# Nanobody variants against a Poaceae stress-response A/B barrel domain-containing protein

Target, a stress-response A/B barrel domain-containing protein from Poaceae: MAPRSIALALRSSLQSHSECGMGEVKHLCLVKFKEGVVVEDVLKGMADLAAQMDMVKSFEWGQDVLNQEMLTQGFTHVFSLTFASADDLTAYVSHEKHAAFAATFMAALEKVVVIDFPVAIAKPPPQA

Starting nanobody, numbered sequentially along its chain: QVQLQESGGGLVQPGSSLRLSCAASGFTFSKSAMAWVRQAPGKGPEWVSSIASDSDFTWYATSVKGRFSISRDNPSKTLYLQMNSLRPEDSAVYYCARLKYTPEEFLRAYRGQGTQVTVSS

Here is the predicted structure of the unmutated complex.
Amino acid sequence: MAPRSIALALRSSLQSHSECGMGEVKHLCLVKFKEGVVVEDVLKGMADLAAQMDMVKSFEWGQDVLNQEMLTQGFTHVFSLTFASADDLTAYVSHEKHAAFAATFMAALEKVVVIDFPVAIAKPPPQA
Amino acid sequence: QVQLQESGGGLVQPGSSLRLSCAASGFTFSKSAMAWVRQAPGKGPEWVSSIASDSDFTWYATSVKGRFSISRDNPSKTLYLQMNSLRPEDSAVYYCARLKYTPEEFLRAYRGQGTQVTVSS
């Protein structure tokens, strides 16, 4: 189980080398669930947590659709949370409600990768 | 020092109910997320249920949802697990756990000594 605090600390260190980032930060979790897990219950739990956490700007999730297992490395689902800042992400991961959910979430997983990154946009969404 | 004392286990028949209690001390109970974890012989630990400090967020493993209810009383520093419609597969040692985020370990669980629940005819 990769510690989220290590990844967060490394990103915070990188940001301190320049002016602290002003943009959004994404928290990405790639997961594979253990056999027998009712995935819908885990998804609802994550959605319920996100709904209670004001610092979470958005929450999205999806299941892999191309089924190219060598490229996916066996991961089947992705969870993406968006925060207005790195400080908001830190508040989220340190929150006791997150701790309550994380204990049960991690127990449902065969494996997980977590990446936190400041958003850089090279092709903006279509807009007028 | 975190101290957790579980109680309320026993030997019961299938379909019975039990209520487990956990007396907590050595930390600010009212600000801590709490959980129940169980472990059957020869199996790894299974997270059963968790509850936020103000009870606004609760979670249940699929295997117990609808049958078990977690609750807490912050003034008395006590965590509860109401277990209804018990099944033989619920037999395990049940542990009360205090949950804490730490940067070094991500999520740390401090557990008590446990209370045995045995469901058999």

All structures and changes in binding described here were predicted by computer, not measured.

## Trial 1: Ala52→Glu + Asp54→Tyr

In the nanobody's CDR2, Ala52 rested against target Lys97, while Asp54 lay near the like charge of target Glu96. With both replaced, the modelled interaction became far weaker than for the starting design.

The variant could not be placed reliably on the target. Glutamate might seem a good partner for lysine, but position 52 may have lacked room for it.

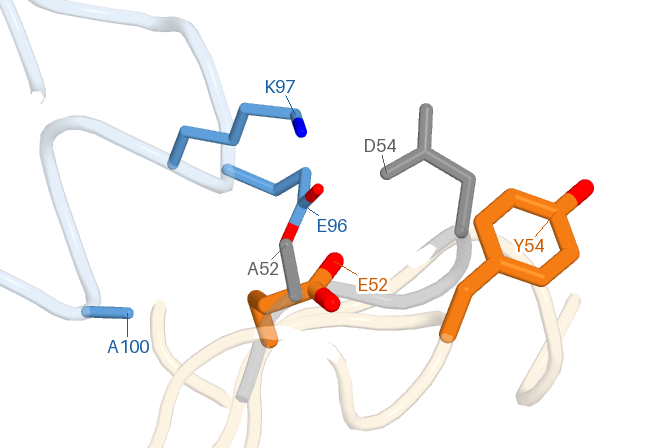
Ala52→Glu + Asp54→Tyr near target Glu96, Lys97 and Ala100, with old side chains gray, new ones orange and target residues blue. Each close-up shows one of several predicted models, with close polar atoms joined by dashes; the text follows the consensus of the predictions, so the two can differ.

## Trial 2: Ser50→Arg + Trp59→Ser

Ser50 of CDR2 hydrogen-bonded to the backbone of target Ala100, and Trp59 lay against target Phe101 and Thr104. This pair of replacements greatly weakened the modelled interaction.

No dependable binding geometry emerged. Arginine may have crowded the target helix, and serine offered little of tryptophan's nonpolar surface, so either could have been responsible.

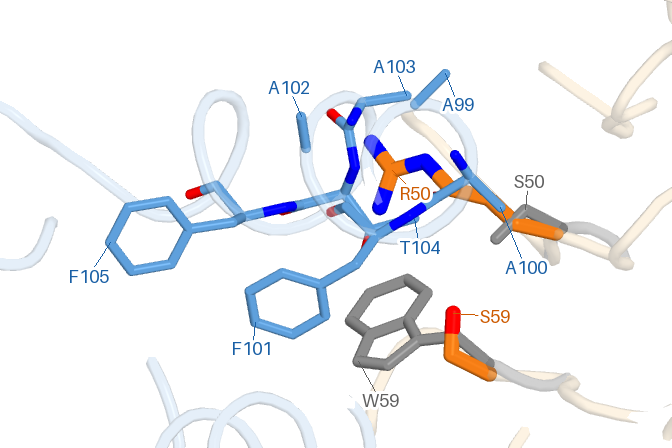
Ser50→Arg + Trp59→Ser, overlaid on the earlier design's pose, beside target residues Ala99 to Phe105.

## Trial 3: Ala33→His + Trp59→His

Ala33 of CDR1 touched target Glu96 and Ala100, while Trp59 covered target Phe101 and Thr104. Histidine at both positions gave a much weaker modelled interaction, and the starting design remained the current lead.

The new contacts were uncertain. Histidine was plausibly too bulky at position 33, or too small and polar at position 59.

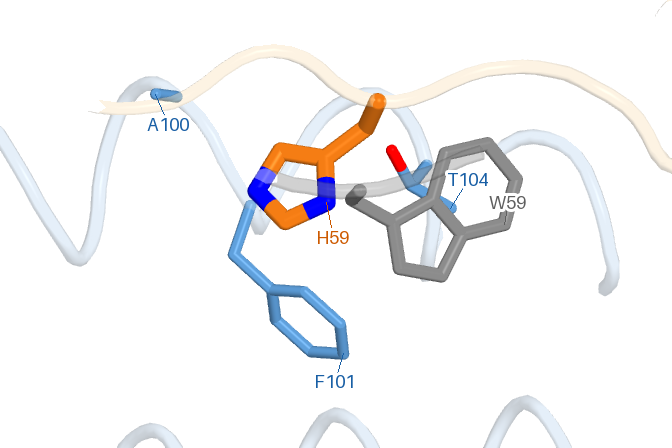
Trp59→His beside target Ala100, Phe101 and Thr104.

## Trial 4: Asp54→Glu

Asp54 of CDR2 held its negative charge close to target Glu96. Lengthening it by a methylene group strengthened the modelled interaction, and this variant became the current lead.

Glu54 made no lasting contact with the target, but nanobody Asp56 gained a salt bridge to target Lys97. The longer side chain probably let the charge move away from Glu96, easing repulsion without changing the net charge.

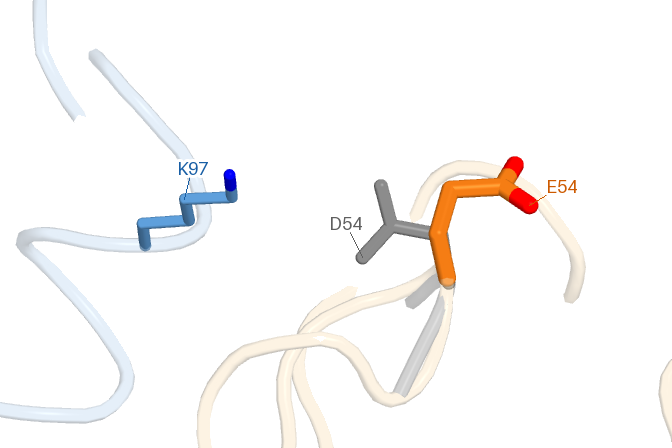
Asp54→Glu, shown with target Lys97.

## Trial 5: Ser32→Tyr + Phe57→Leu

Ser32 of CDR1 only grazed target Glu96, whereas Phe57 of CDR2 contacted target Asp48, Leu49, Gln52, Lys97, Ala100 and Phe101. The modelled interaction grew stronger, and both replacements joined Glu54 in the current lead.

Tyr32 still only grazed Glu96, and Leu57 kept just Asp48 and Gln52. However, nanobody Trp59 gained a hydrogen bond to the backbone of target Gly45 and contact with target Ala100, and nanobody Lys65 reached target Asp41. The smaller leucine may have let Trp59 settle closer, although neither replacement was tested alone.

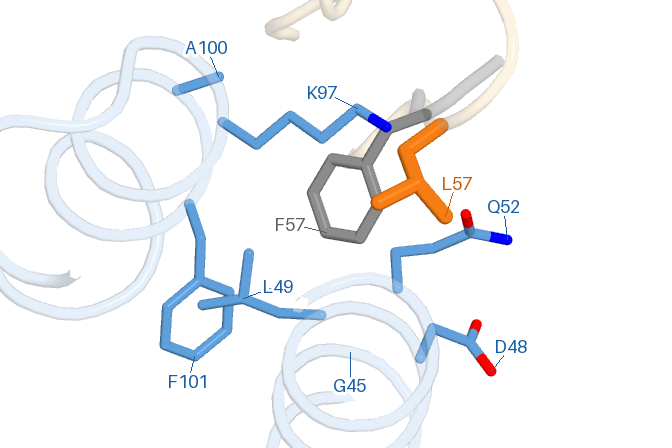
Phe57→Leu among target Gly45, Asp48, Leu49, Gln52, Lys97, Ala100 and Phe101.

## Trial 6: Phe106→Met

Phe106 of CDR3 had no persistent contact with the target. Methionine there made the modelled interaction weaker than that of the current lead.

Met106 did not engage the target either, so the contacts did not explain the loss.

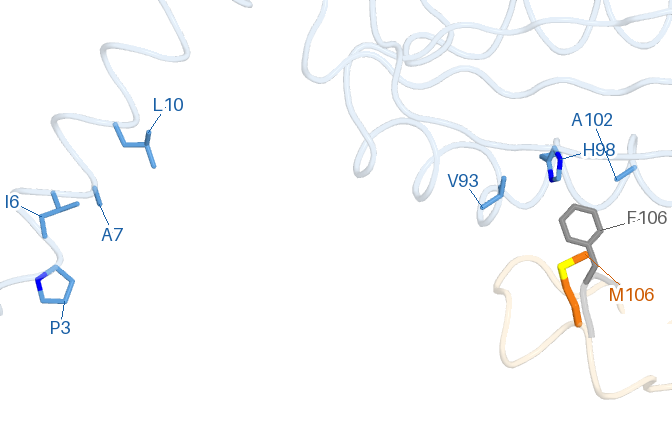
Phe106→Met, with target residues including Ile6, Leu10, Val93, His98 and Ala102.

## Trial 7: Ala33→Val + Asp56→Glu

Ala33 of CDR1 sat against target Glu96 and Ala100, and Asp56 of CDR2 formed the salt bridge to target Lys97. Enlarging both left the modelled interaction far weaker.

The variant's position on the target was unresolved. As with histidine in trial 3, crowding at position 33 was a possible cause, though the longer Glu56 could also have disturbed the salt bridge.

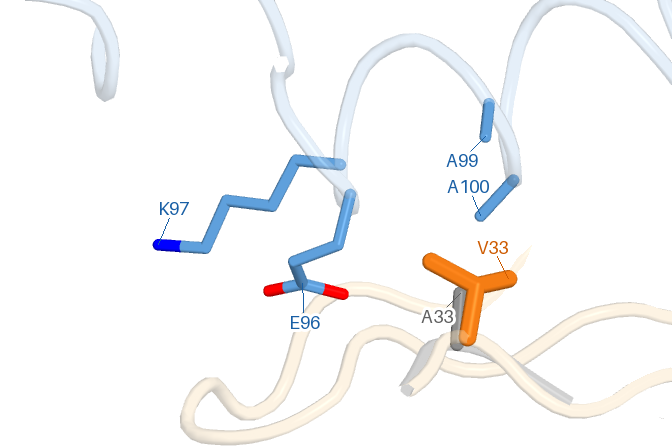
Ala33→Val, overlaid on the earlier design's pose, near target Glu96, Lys97, Ala99 and Ala100.

## Trial 8: Leu99→Gly

Leu99 of CDR3 lay over target Ala99 and Ala100. Removing its side chain sharply weakened the modelled interaction.

No trustworthy complex was predicted. Alanines on a helix present a shallow nonpolar patch that leucine can cover, and glycine probably left this patch exposed while also loosening the loop.

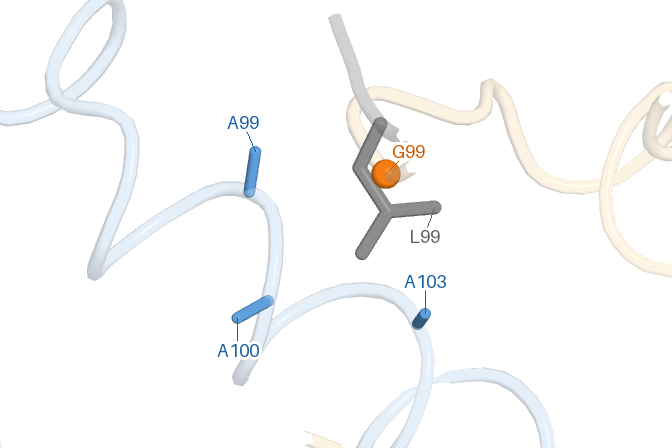
Leu99→Gly opposite target Ala99, Ala100 and Ala103.

## Trial 9: Ala52→Tyr + Glu105→Phe

Ala52 of CDR2 touched target Lys97, while Glu105 of CDR3 had no regular partner on the target. The modelled interaction was much weaker after these replacements.

Contacts could not be assigned with confidence. A shortage of space at position 52 would fit both this result and trial 1, but an effect of Phe105 could not be excluded.

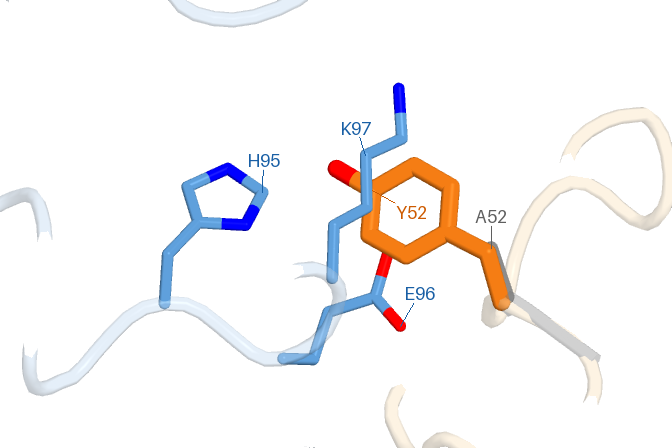
Ala52→Tyr, overlaid on the earlier design's pose, beside target His95, Glu96 and Lys97.

## Trial 10: Ala52→Arg

Here nanobody Ala52, next to target Lys97, was replaced on its own. The result was a far weaker modelled interaction.

The binding geometry was again uncertain, but this time the loss belonged to position 52 alone. Arginine could have repelled the lysine, yet variants with acidic and aromatic residues there had also fared badly, making size the simplest shared explanation.

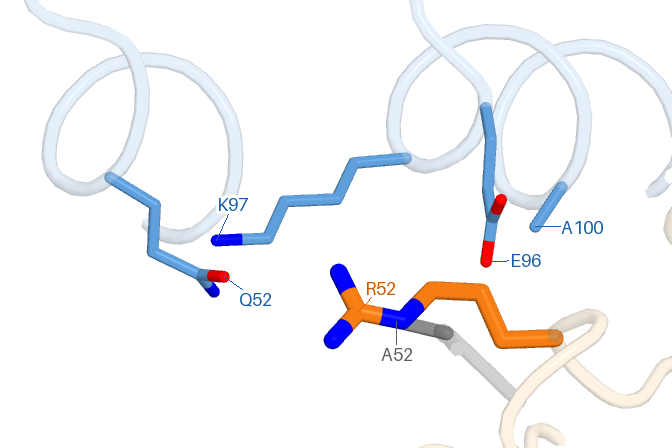
Ala52→Arg near target Gln52, Glu96, Lys97 and Ala100.

## Trial 11: Ser53→Thr + Asp56→Asn

In CDR2, Ser53 hydrogen-bonded to target Glu96 through both backbone and side chain, and Asp56 paired with target Lys97. These conservative replacements greatly weakened the modelled interaction.

No reliable arrangement of the chains was found. Neutral asparagine cannot form a salt bridge, and threonine's extra methyl group may have upset the hydrogen bonds, but the two effects were not separated.

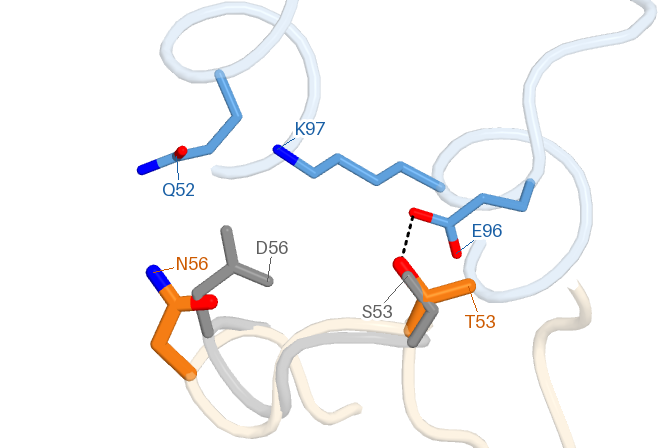
Ser53→Thr + Asp56→Asn near target Gln52, Glu96 and Lys97.

## Trial 12: Ala52→Arg + Tyr101→Gln

Ala52 of CDR2 contacted target Lys97, and Tyr101 of CDR3 leaned on target His98. Relative to the current lead, the modelled interaction became far weaker.

The predicted complex was too uncertain to interpret. Because Arg52 alone had already caused a large loss, this trial said little about Gln101.

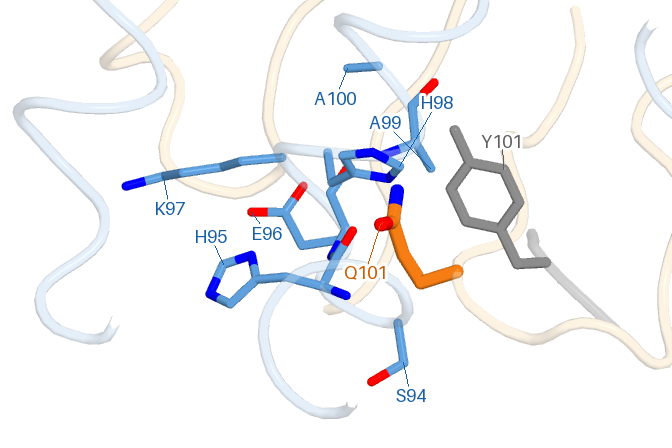
Tyr101→Gln, overlaid on the earlier design's pose, beside target residues Ser94 to Ala100.

## Trial 13: Trp59→Lys + Pro103→Gln

Trp59 of CDR2 contacted target Gly45, Leu49, Ala100, Phe101 and Thr104 and hydrogen-bonded to the Gly45 backbone. Pro103 of CDR3 had no stable target contact. The modelled interaction weakened, and neither replacement was kept.

Lys59 reached only Thr104. Nanobody Ala52 also lost target Lys97, and nanobody Leu57 lost target Asp48 and Gln52. A slender, charged lysine probably could not span the target's helices as the broad indole ring had, though Gln103 may have contributed.

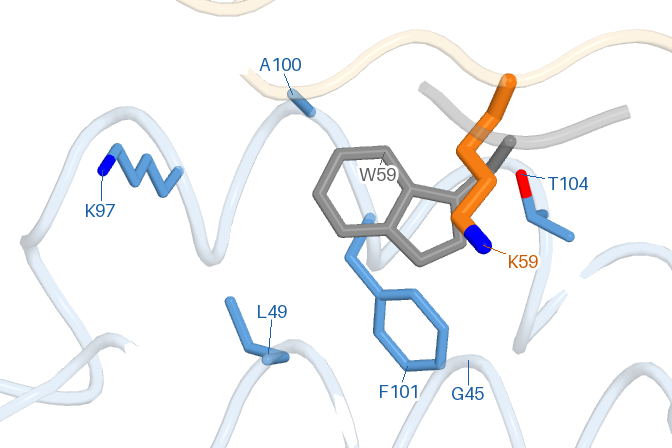
Trp59→Lys among target Gly45, Leu49, Lys97, Ala100, Phe101 and Thr104.

## Trial 14: Tyr101→Arg

Tyr101 of CDR3 rested on target His98. With arginine in its place, the modelled interaction was essentially unchanged, and the current lead kept its tyrosine.

Arg101 lay against target Glu96 instead, while nanobody Leu57 gained target Lys97 and nanobody Phe106 gained target Ala102. These contacts may have offset the loss of the aromatic ring.

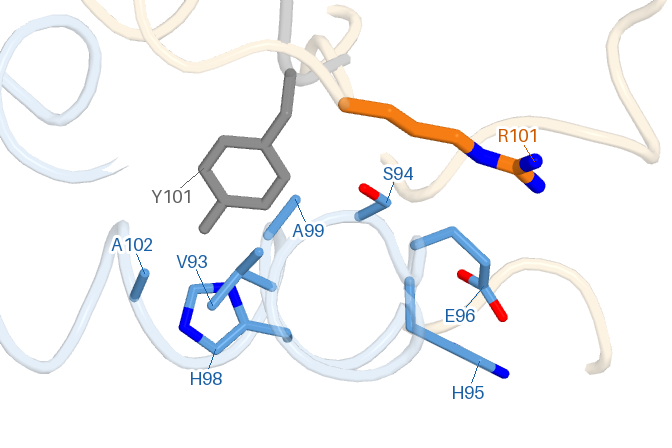
Tyr101→Arg, with target residues including Val93, Glu96, His98 and Ala102.

## Trial 15: Ala52→Ser + Phe106→Gly

Ala52 of CDR2 abutted target Lys97, and Phe106 of CDR3 made no consistent target contact. Together these replacements strengthened the modelled interaction, and both were carried forward.

Ser52 kept the Lys97 contact, and Gly106 still had no firm partner. The nanobody shifted, bringing its Leu57 against target Lys97 and its Pro103 against target Val93, while its Leu99 lost target Ala100. Serine was apparently small enough to fit, and glycine, unlike methionine, may have let CDR3 rearrange favorably. Neither replacement could be credited alone.

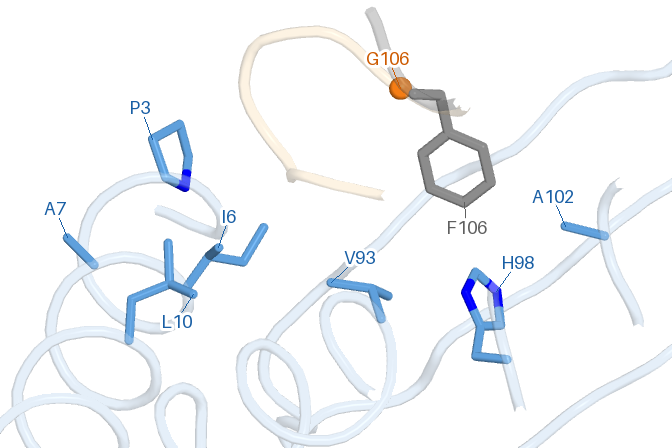
Phe106→Gly, with target residues including Ile6, Leu10, Val93, His98 and Ala102.

## The final design and what the predictions favor

The best design in the series came from trial 15 and carried Ser32→Tyr + Ala52→Ser + Asp54→Glu + Phe57→Leu + Phe106→Gly. Its modelled interaction was far stronger than that of the starting design, and its interface was predicted with moderate confidence.

Final nanobody: QVQLQESGGGLVQPGSSLRLSCAASGFTFSKYAMAWVRQAPGKGPEWVSSISSESDLTWYATSVKGRFSISRDNPSKTLYLQMNSLRPEDSAVYYCARLKYTPEEGLRAYRGQGTQVTVSS

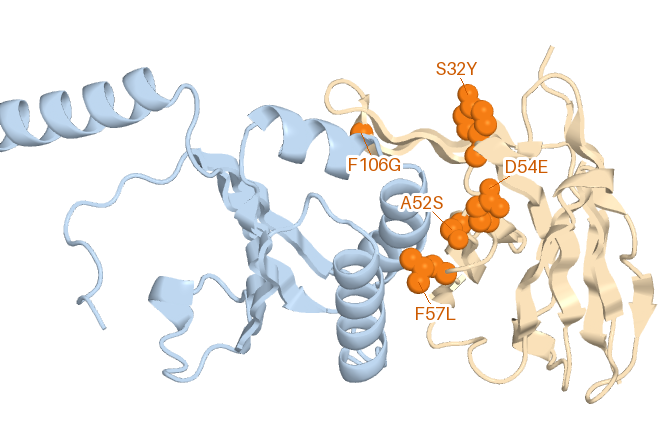
The final complex, with the target pale blue, the nanobody pale orange and side chains that differ from the start as orange spheres.

The predictions favor a binder that covers the target's helices with nonpolar side chains. In the final design, nanobody Trp59 spanned target Gly45, Leu49, Ala100, Phe101 and Thr104, with Leu57 alongside it. Nanobody Trp47, Leu99, Tyr101 and Leu107 covered the alanine-rich stretch from target Ala99 to Ala107. Of these, Leu99 had the clearest support, while position 101 also tolerated arginine.

Around this patch, the predictions favor short polar side chains on the binder: Ser50 for the backbone of target Ala100, Ser53 for target Glu96, and Asp56 for target Lys97. Framework Thr62 and Lys65 added polar contacts with target Val38 and Asp41, but were never varied.

They also favor alanine at binder position 33, alanine or serine at 52, glutamate over aspartate at 54, and glycine at 106, at least alongside Ser52. The changes to avoid appear to be added bulk at 52, and possibly at 33 and 50, loss of the large nonpolar side chains at 59 and 99, and disturbance of the polar contacts with target Glu96 and Lys97.